# Substitutions in a nanobody against a YpoC-like protein

The target is a YpoC-like domain-containing protein from Bacillales.

Target sequence: MNIDAITKEKIDEWFAEWALLEAQIHAAHQARNGKAKGLMEEAIRLFERLVNEAGEEVLPINGVERLTFIKTKPGQYACYRQIDELFKETKKRTARLRLQATKR

Starting nanobody, numbered sequentially along the chain: EVQLVESGGRLVRTGGSLRLSCAASGRGFIIIQTGWFRQAPGKEREVVAAIYVPGGVIWHADFVKGRFTISRDNAKNTVYLQMNSLKPEDTAVYYCAADIRFSDGTIKFYWGQGTQVTVSS

All structures and changes in binding described here are computed predictions, not measurements.

## Design 1: Gly55Leu

With Gly55Leu in CDR2, the nanobody is predicted to bind better than the starting sequence, which is the initial template. Gly55 offers only a backbone hydrogen bond to target Lys35. Leucine keeps that bond and lays its side chain against target Lys35 and Gly38, while the binder's Tyr52 gains contact with target Leu21 and a hydrogen bond to Glu42. The added nonpolar packing probably contributes to the gain, and this design becomes the template.

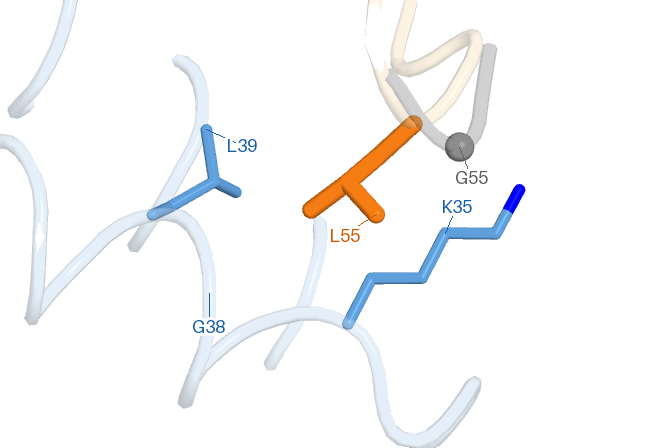
Gly55Leu, with the old residue in gray, the new side chain in orange and target Lys35, Gly38 and Leu39 in blue. Dashes in these pictures mark polar contacts in a single prediction; some don't hold up in repeat predictions, and the text doesn't count them.

## Design 2: Gly56Asn

Gly56Asn, at the next position in CDR2, is predicted to be tolerated, with little change either way. Glycine and asparagine both only graze target Lys35, so the new amide appears to find no partner. The template keeps Gly56.

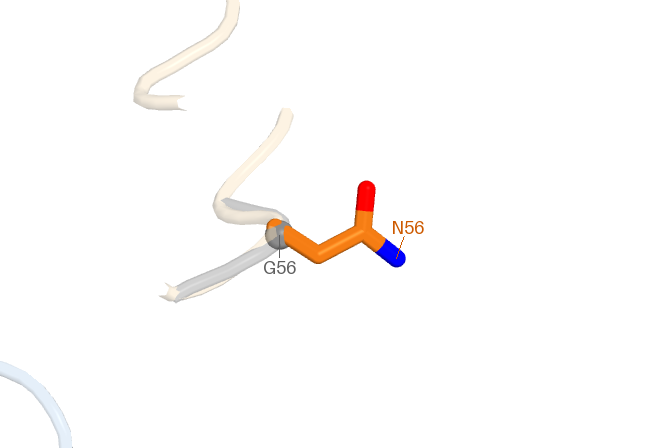
Gly56Asn, with no target residue near enough to be drawn.

## Design 3: Gln33Asn + Tyr52His

Gln33Asn in CDR1 and Tyr52His in CDR2 together come out ahead in the prediction. Gln33 touches target Leu20 and Leu21 and hydrogen bonds to Gln24 and the backbone of Glu17, whereas the shorter asparagine retains only Leu20. Histidine preserves the tyrosine's contacts with target Leu39 and Glu42, including the hydrogen bond to the carboxylate. It leaves Leu21 and rests against Gln24.

The backbone hydrogen bond to target Gln24 passes from binder position 52 to Ala50. The binder's Leu55 shifts from target Gly38 to Leu39, which binder Val57 releases. Smaller side chains may let the loops settle more comfortably, though neither substitution can be credited alone. Both enter the template.

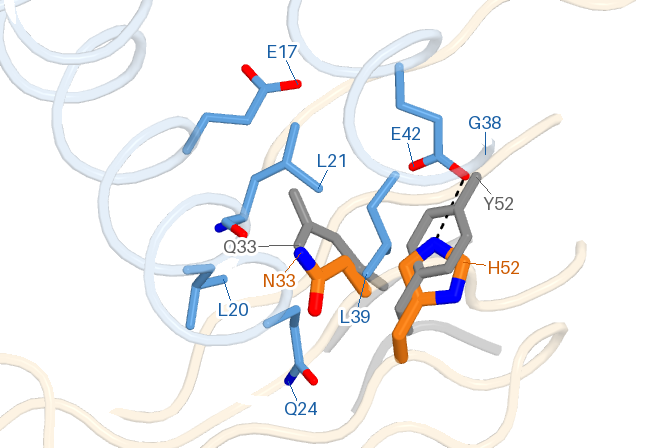
Gln33Asn + Tyr52His among target residues including Leu20, Gln24, Leu39 and Glu42.

## Design 4: Trp59Ile + Phe109His

The design carrying Trp59Ile in CDR2 and Phe109His in CDR3 is predicted to bind worse. The broad ring of Trp59 covers target Ala23 and Ala27, while isoleucine reaches Ala23 and Gln24. His109 keeps the phenylalanine's contacts with target Glu13, Ala16 and Glu17 but loses Leu20.

Alanines leave shallow patches on a helix that suit large hydrophobic rings, so reduced coverage is a plausible cause, at either position or both. New contacts from the binder's Val47 to target Ala19 and Leu20 do not compensate, and the template is unchanged.

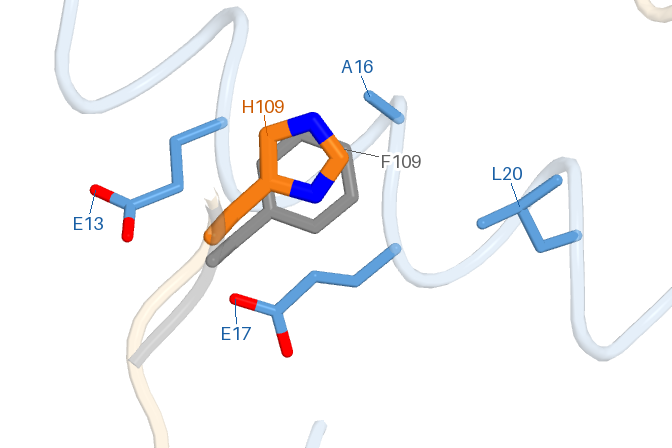
Phe109His beside target Glu13, Ala16, Glu17 and Leu20.

## Design 5: Ala50Lys

Ala50Lys in CDR2 is predicted to be severely damaging. Ala50 sits against target Gln24 and forms a backbone hydrogen bond with it. With lysine, the nanobody cannot be placed reliably on the target, so there are no new contacts to interpret. A long, charged side chain probably does not fit where a methyl group sat. Ala50 stays.

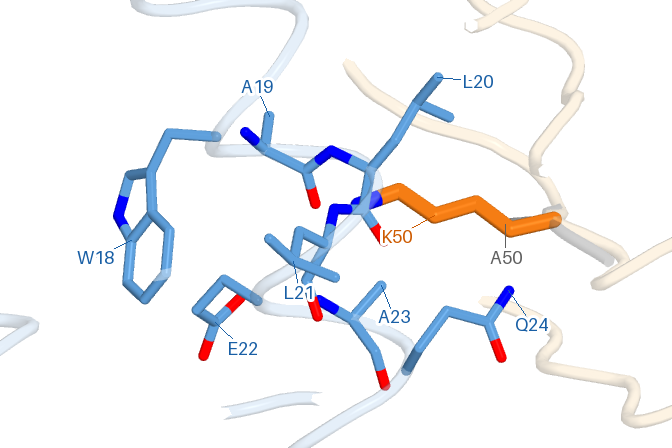
Ala50Lys laid onto the template's pose, near target Leu20, Ala23 and Gln24.

## Design 6: His52Asp

His52Asp comes out behind the template in the prediction. Histidine touches target Gln24, Leu39 and Glu42 and hydrogen bonds to the last of these. Aspartate still meets Leu39 and makes a backbone hydrogen bond to Gln24, but it brings a negative charge close to Glu42. Exchanging a hydrogen bond for repulsion is the likely cost, and His52 is retained.

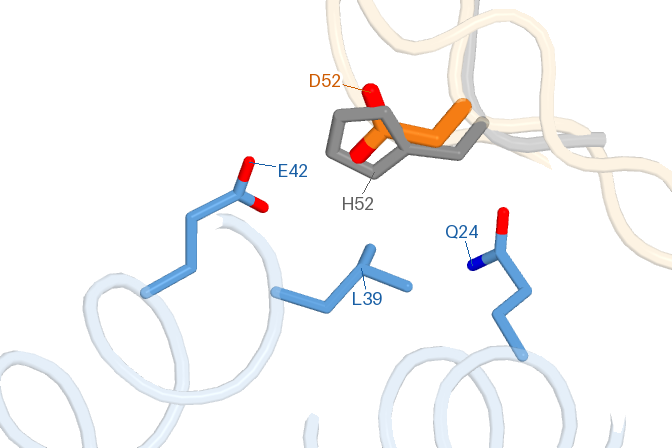
His52Asp with target Gln24, Leu39 and Glu42.

## Design 7: Gly35Arg

With Gly35Arg in CDR1, the nanobody is predicted to bind far worse. Gly35 lies just within reach of target Leu20, and the arginine variant yields no dependable model of the complex. A glycine with little contact can still matter: here it may leave room for the target's leucine or for neighboring binder side chains. The substitution is dropped.

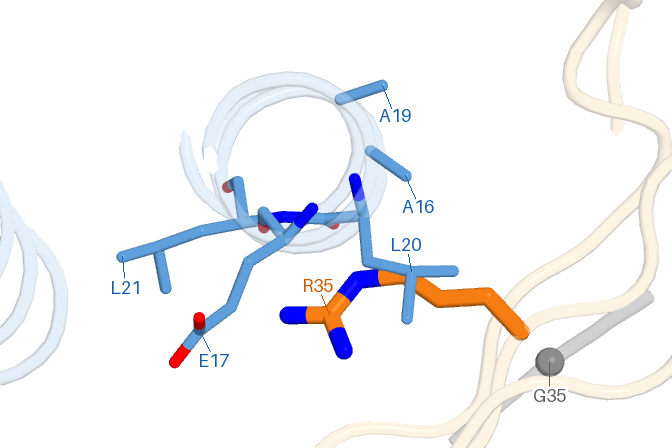
Gly35Arg superimposed on the template's pose, with target Ala16, Glu17 and Leu20.

## Design 8: Asn33Asp + Ala97His

Asn33Asp in CDR1, combined with Ala97His in CDR3, falls far behind in the prediction. In the template, Asn33 rests on target Leu20 and Ala97 only brushes it. The variant has no trustworthy binding arrangement. A charge beside the leucine, crowding by the histidine ring, or both could be responsible. Neither substitution is kept.

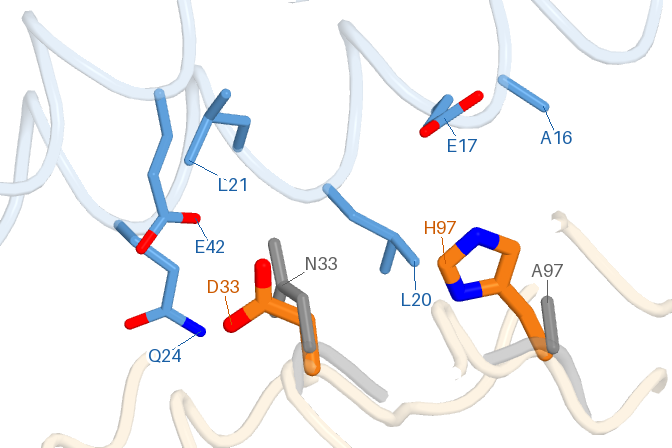
Asn33Asp + Ala97His laid onto the template's pose, near target Glu17, Leu20, Leu21 and Gln24.

## Design 9: His52Tyr + Gly56Asp

The CDR2 pair His52Tyr + Gly56Asp is predicted to be damaging. Tyrosine keeps the contact with target Leu39 and the hydrogen bond to Glu42 but lacks the histidine's contact with Gln24. Asp56 only skims target Lys35, where glycine has no steady contact.

Nearby, the backbone hydrogen bond to target Gln24 moves from binder Ala50 to Val57, and binder Phe37 loses target Ala19. These mixed changes do not single out a cause. The template stands.

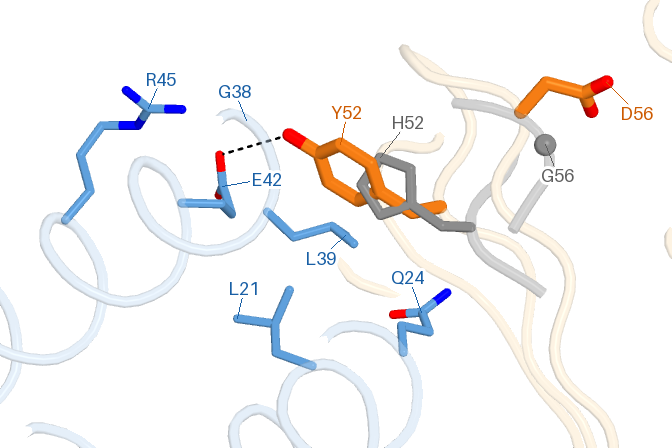
His52Tyr + Gly56Asp with target residues including Gln24, Leu39 and Glu42.

## Design 10: Ala50His

Ala50His gives a nanobody that is predicted to bind much worse. Alanine fits closely against target Gln24, whereas histidine leaves the placement of the binder uncertain. Histidine and lysine differ in shape and chemistry but are both far larger than alanine, which suggests that space here is limited. The template keeps alanine.

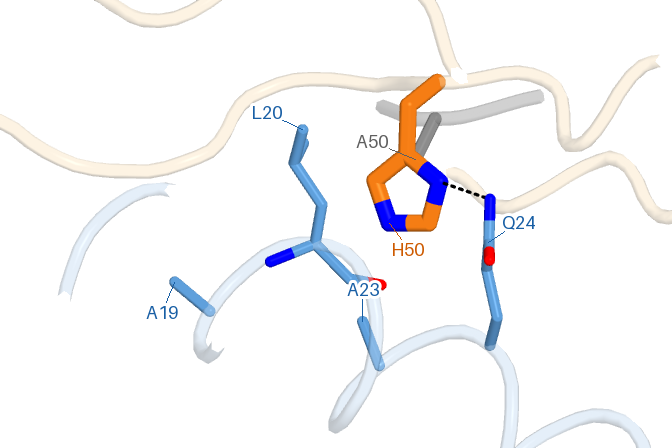
Ala50His near target Ala19, Leu20, Ala23 and Gln24.

## Design 11: Gly35Gln

The prediction puts Gly35Gln far behind the template. Glycine lightly touches target Leu20, and with glutamine no reliable complex emerges. Because glutamine is neutral, charge cannot explain both this result and that of arginine. Side-chain bulk is the more likely common cause, and Gly35 remains.

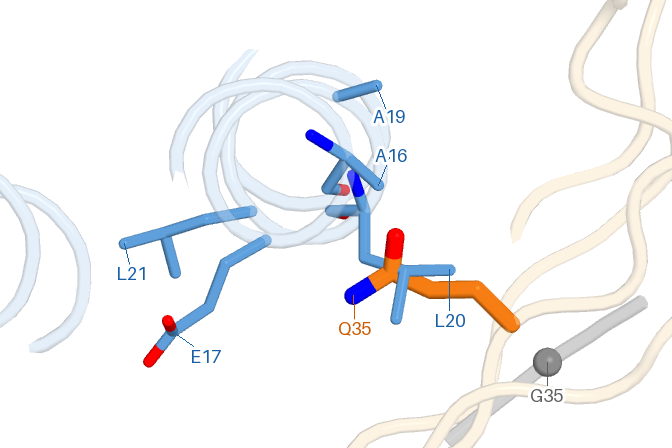
Gly35Gln overlaid on the template's pose, beside target Ala16, Glu17 and Leu20.

## Design 12: Asn33Ile + Trp59Met

With Asn33Ile + Trp59Met, the design is predicted to bind worse. Isoleucine keeps the asparagine's contact with target Leu20 and adds Leu21. Methionine touches target Ala23 and Ala27, as tryptophan does, and the binder's Val47 gains target Ala19 and Leu20.

The contacts do not explain the decline. A flexible methionine may cover the alanines less well than a flat ring, in keeping with Design 4, but both designs change another position too. Neither substitution is carried forward.

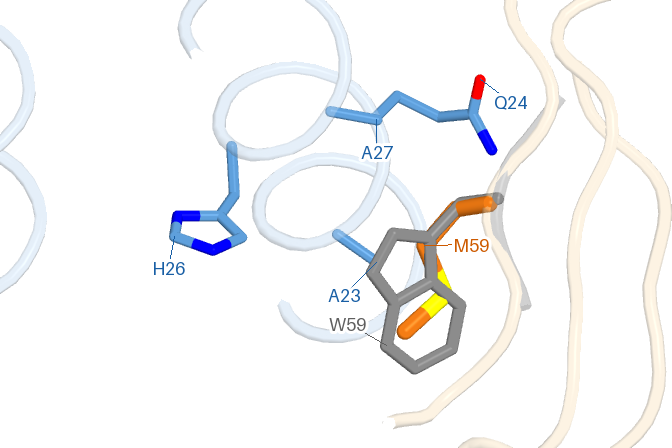
Trp59Met beside target Ala23, Gln24, His26 and Ala27.

## Design 13: Asp99Val

Asp99Val in CDR3 is predicted to be advantageous. Asp99 lies against target Glu17, placing like charges close together. Valine maintains the contact without the charge, so relief of repulsion is the probable benefit.

Elsewhere, binder Asn33 gains a hydrogen bond to target Gln24, and binder Leu55 regains target Gly38. Gln24 loses its hydrogen bond with binder Ala50 and its contact with His52, and binder Phe109 leaves target Leu20. This design becomes the template.

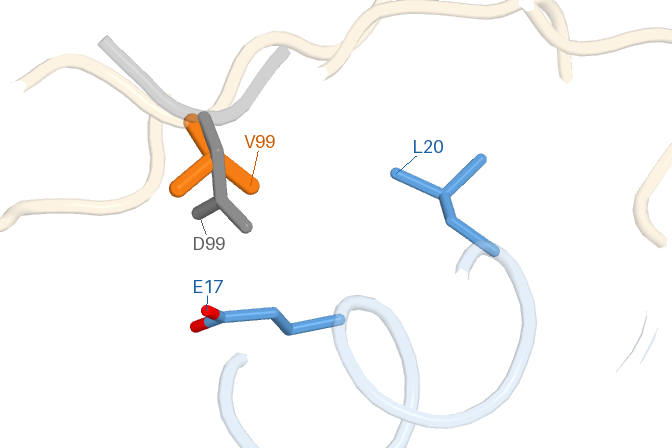
Asp99Val with target Glu17 and Leu20.

## Design 14: Asn33Phe + Gly56Tyr

Asn33Phe + Gly56Tyr comes out far behind in the prediction. Asn33 touches target Leu20 and hydrogen bonds to Gln24. Phenylalanine spreads across Leu20, Leu21, Gln24 and Leu39 but cannot make that bond, while Tyr56, like glycine, hardly reaches target Lys35.

Binder Ala50 now hydrogen bonds to target Gln24 instead of resting against it, and binder Phe37 loses target Ala19. The ring at position 33 may disturb the center of the interface despite its wider contact, although an effect of Tyr56 cannot be excluded. The template is unchanged.

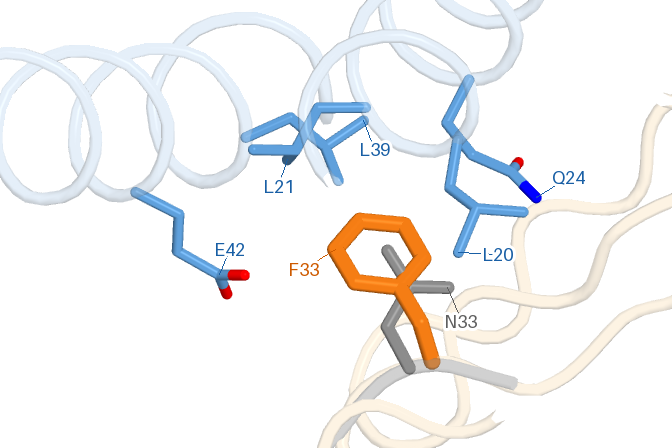
Asn33Phe among target Leu20, Leu21, Gln24, Leu39 and Glu42.

## Design 15: Phe109Tyr

Phe109Tyr in CDR3 is predicted to be strongly damaging. Both rings contact target Glu13, Ala16 and Glu17, so the contacts offer no explanation. The site may disfavor polar groups on the ring, which would also fit the histidine in Design 4, but this is conjecture. Phe109 is retained.

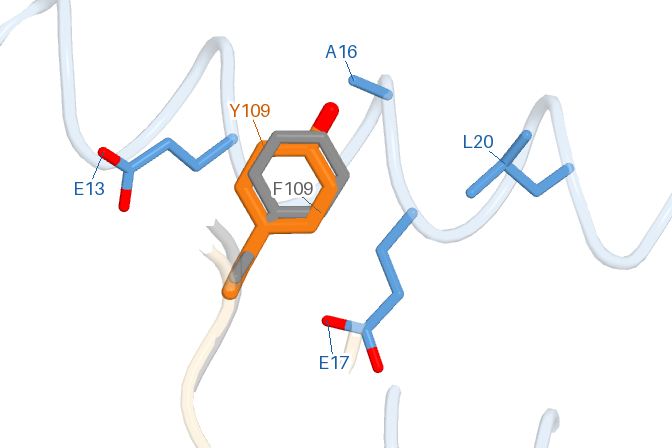
Phe109Tyr beside target Glu13, Ala16, Glu17 and Leu20.

## Design 16: Ala50Asn + His52Tyr

Ala50Asn + His52Tyr comes out about level with the template in the prediction. Asparagine keeps the alanine's contact with target Gln24, reaches Leu20 and hydrogen bonds to that leucine's backbone. Tyrosine preserves the histidine's interactions with target Leu39 and Glu42 and adds Leu21.

Hydrogen bonds appear from binder Val57 to target Gln24 and from binder Trp59 to the backbone of target Ala23. Those from binder Asn33 to target Gln24 and from binder Leu55 to target Lys35 disappear, so gains and losses may cancel. Position 50 seems able to hold a compact polar residue, at least alongside Tyr52. The template stays as it is.

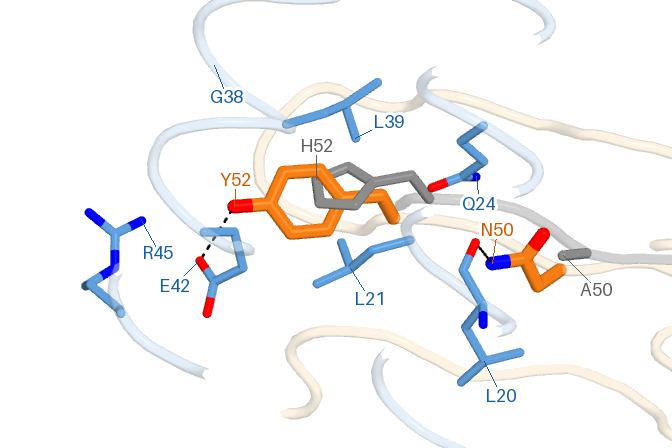
Ala50Asn + His52Tyr with target residues including Leu20, Leu21, Gln24 and Glu42.

## The resulting nanobody

The best of the series is Design 13, which carries Gln33Asn + Tyr52His + Gly55Leu + Asp99Val. It is predicted to bind far better than the starting nanobody, and its interface is modelled with confidence.

Final sequence: EVQLVESGGRLVRTGGSLRLSCAASGRGFIIINTGWFRQAPGKEREVVAAIHVPLGVIWHADFVKGRFTISRDNAKNTVYLQMNSLKPEDTAVYYCAAVIRFSDGTIKFYWGQGTQVTVSS

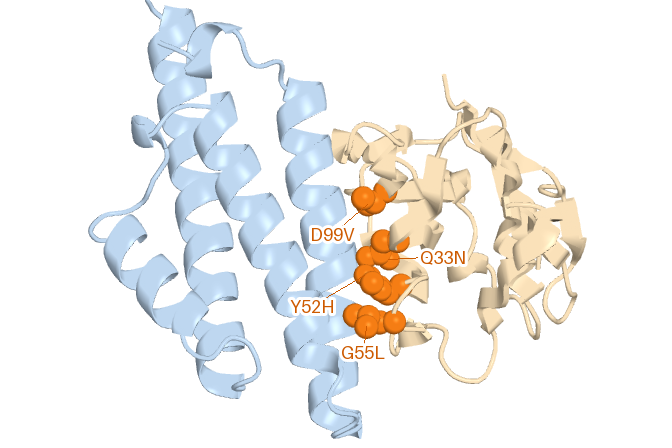
The whole final complex, with the target in pale blue, the binder in pale orange and the side chains that differ from the start as orange spheres.

## What the predictions favor

The predictions favor hydrophobic aromatic rings along the target's helical stretch of Ala16, Ala19, Leu20, Ala23 and Ala27. The binder covers it with framework Phe37 and Trp111, together with Trp59 and Phe109. The evidence is clearest for phenylalanine at 109, where even an added hydroxyl is costly. Trp59 is replaced only in paired substitutions, and the framework rings are untested.

Toward target Lys35, Gly38 and Leu39, the preferred design places aliphatic side chains at binder positions 55 and 57, while no substitution at 56 shows a benefit. Its polar contacts come from compact residues, with binder Asn33 hydrogen bonding to target Gln24 and binder His52 to target Glu42. Tyrosine can also supply the latter bond. Beside target Glu17, a neutral valine is favored at binder position 99.

The main features to avoid are like charges and bulk in tight places. Aspartate at binder position 52 or 99 faces a target glutamate and is predicted to weaken binding. Position 35 is best left as glycine and position 50 kept small, and paired substitutions suggest similar caution with larger side chains at 33 and 97.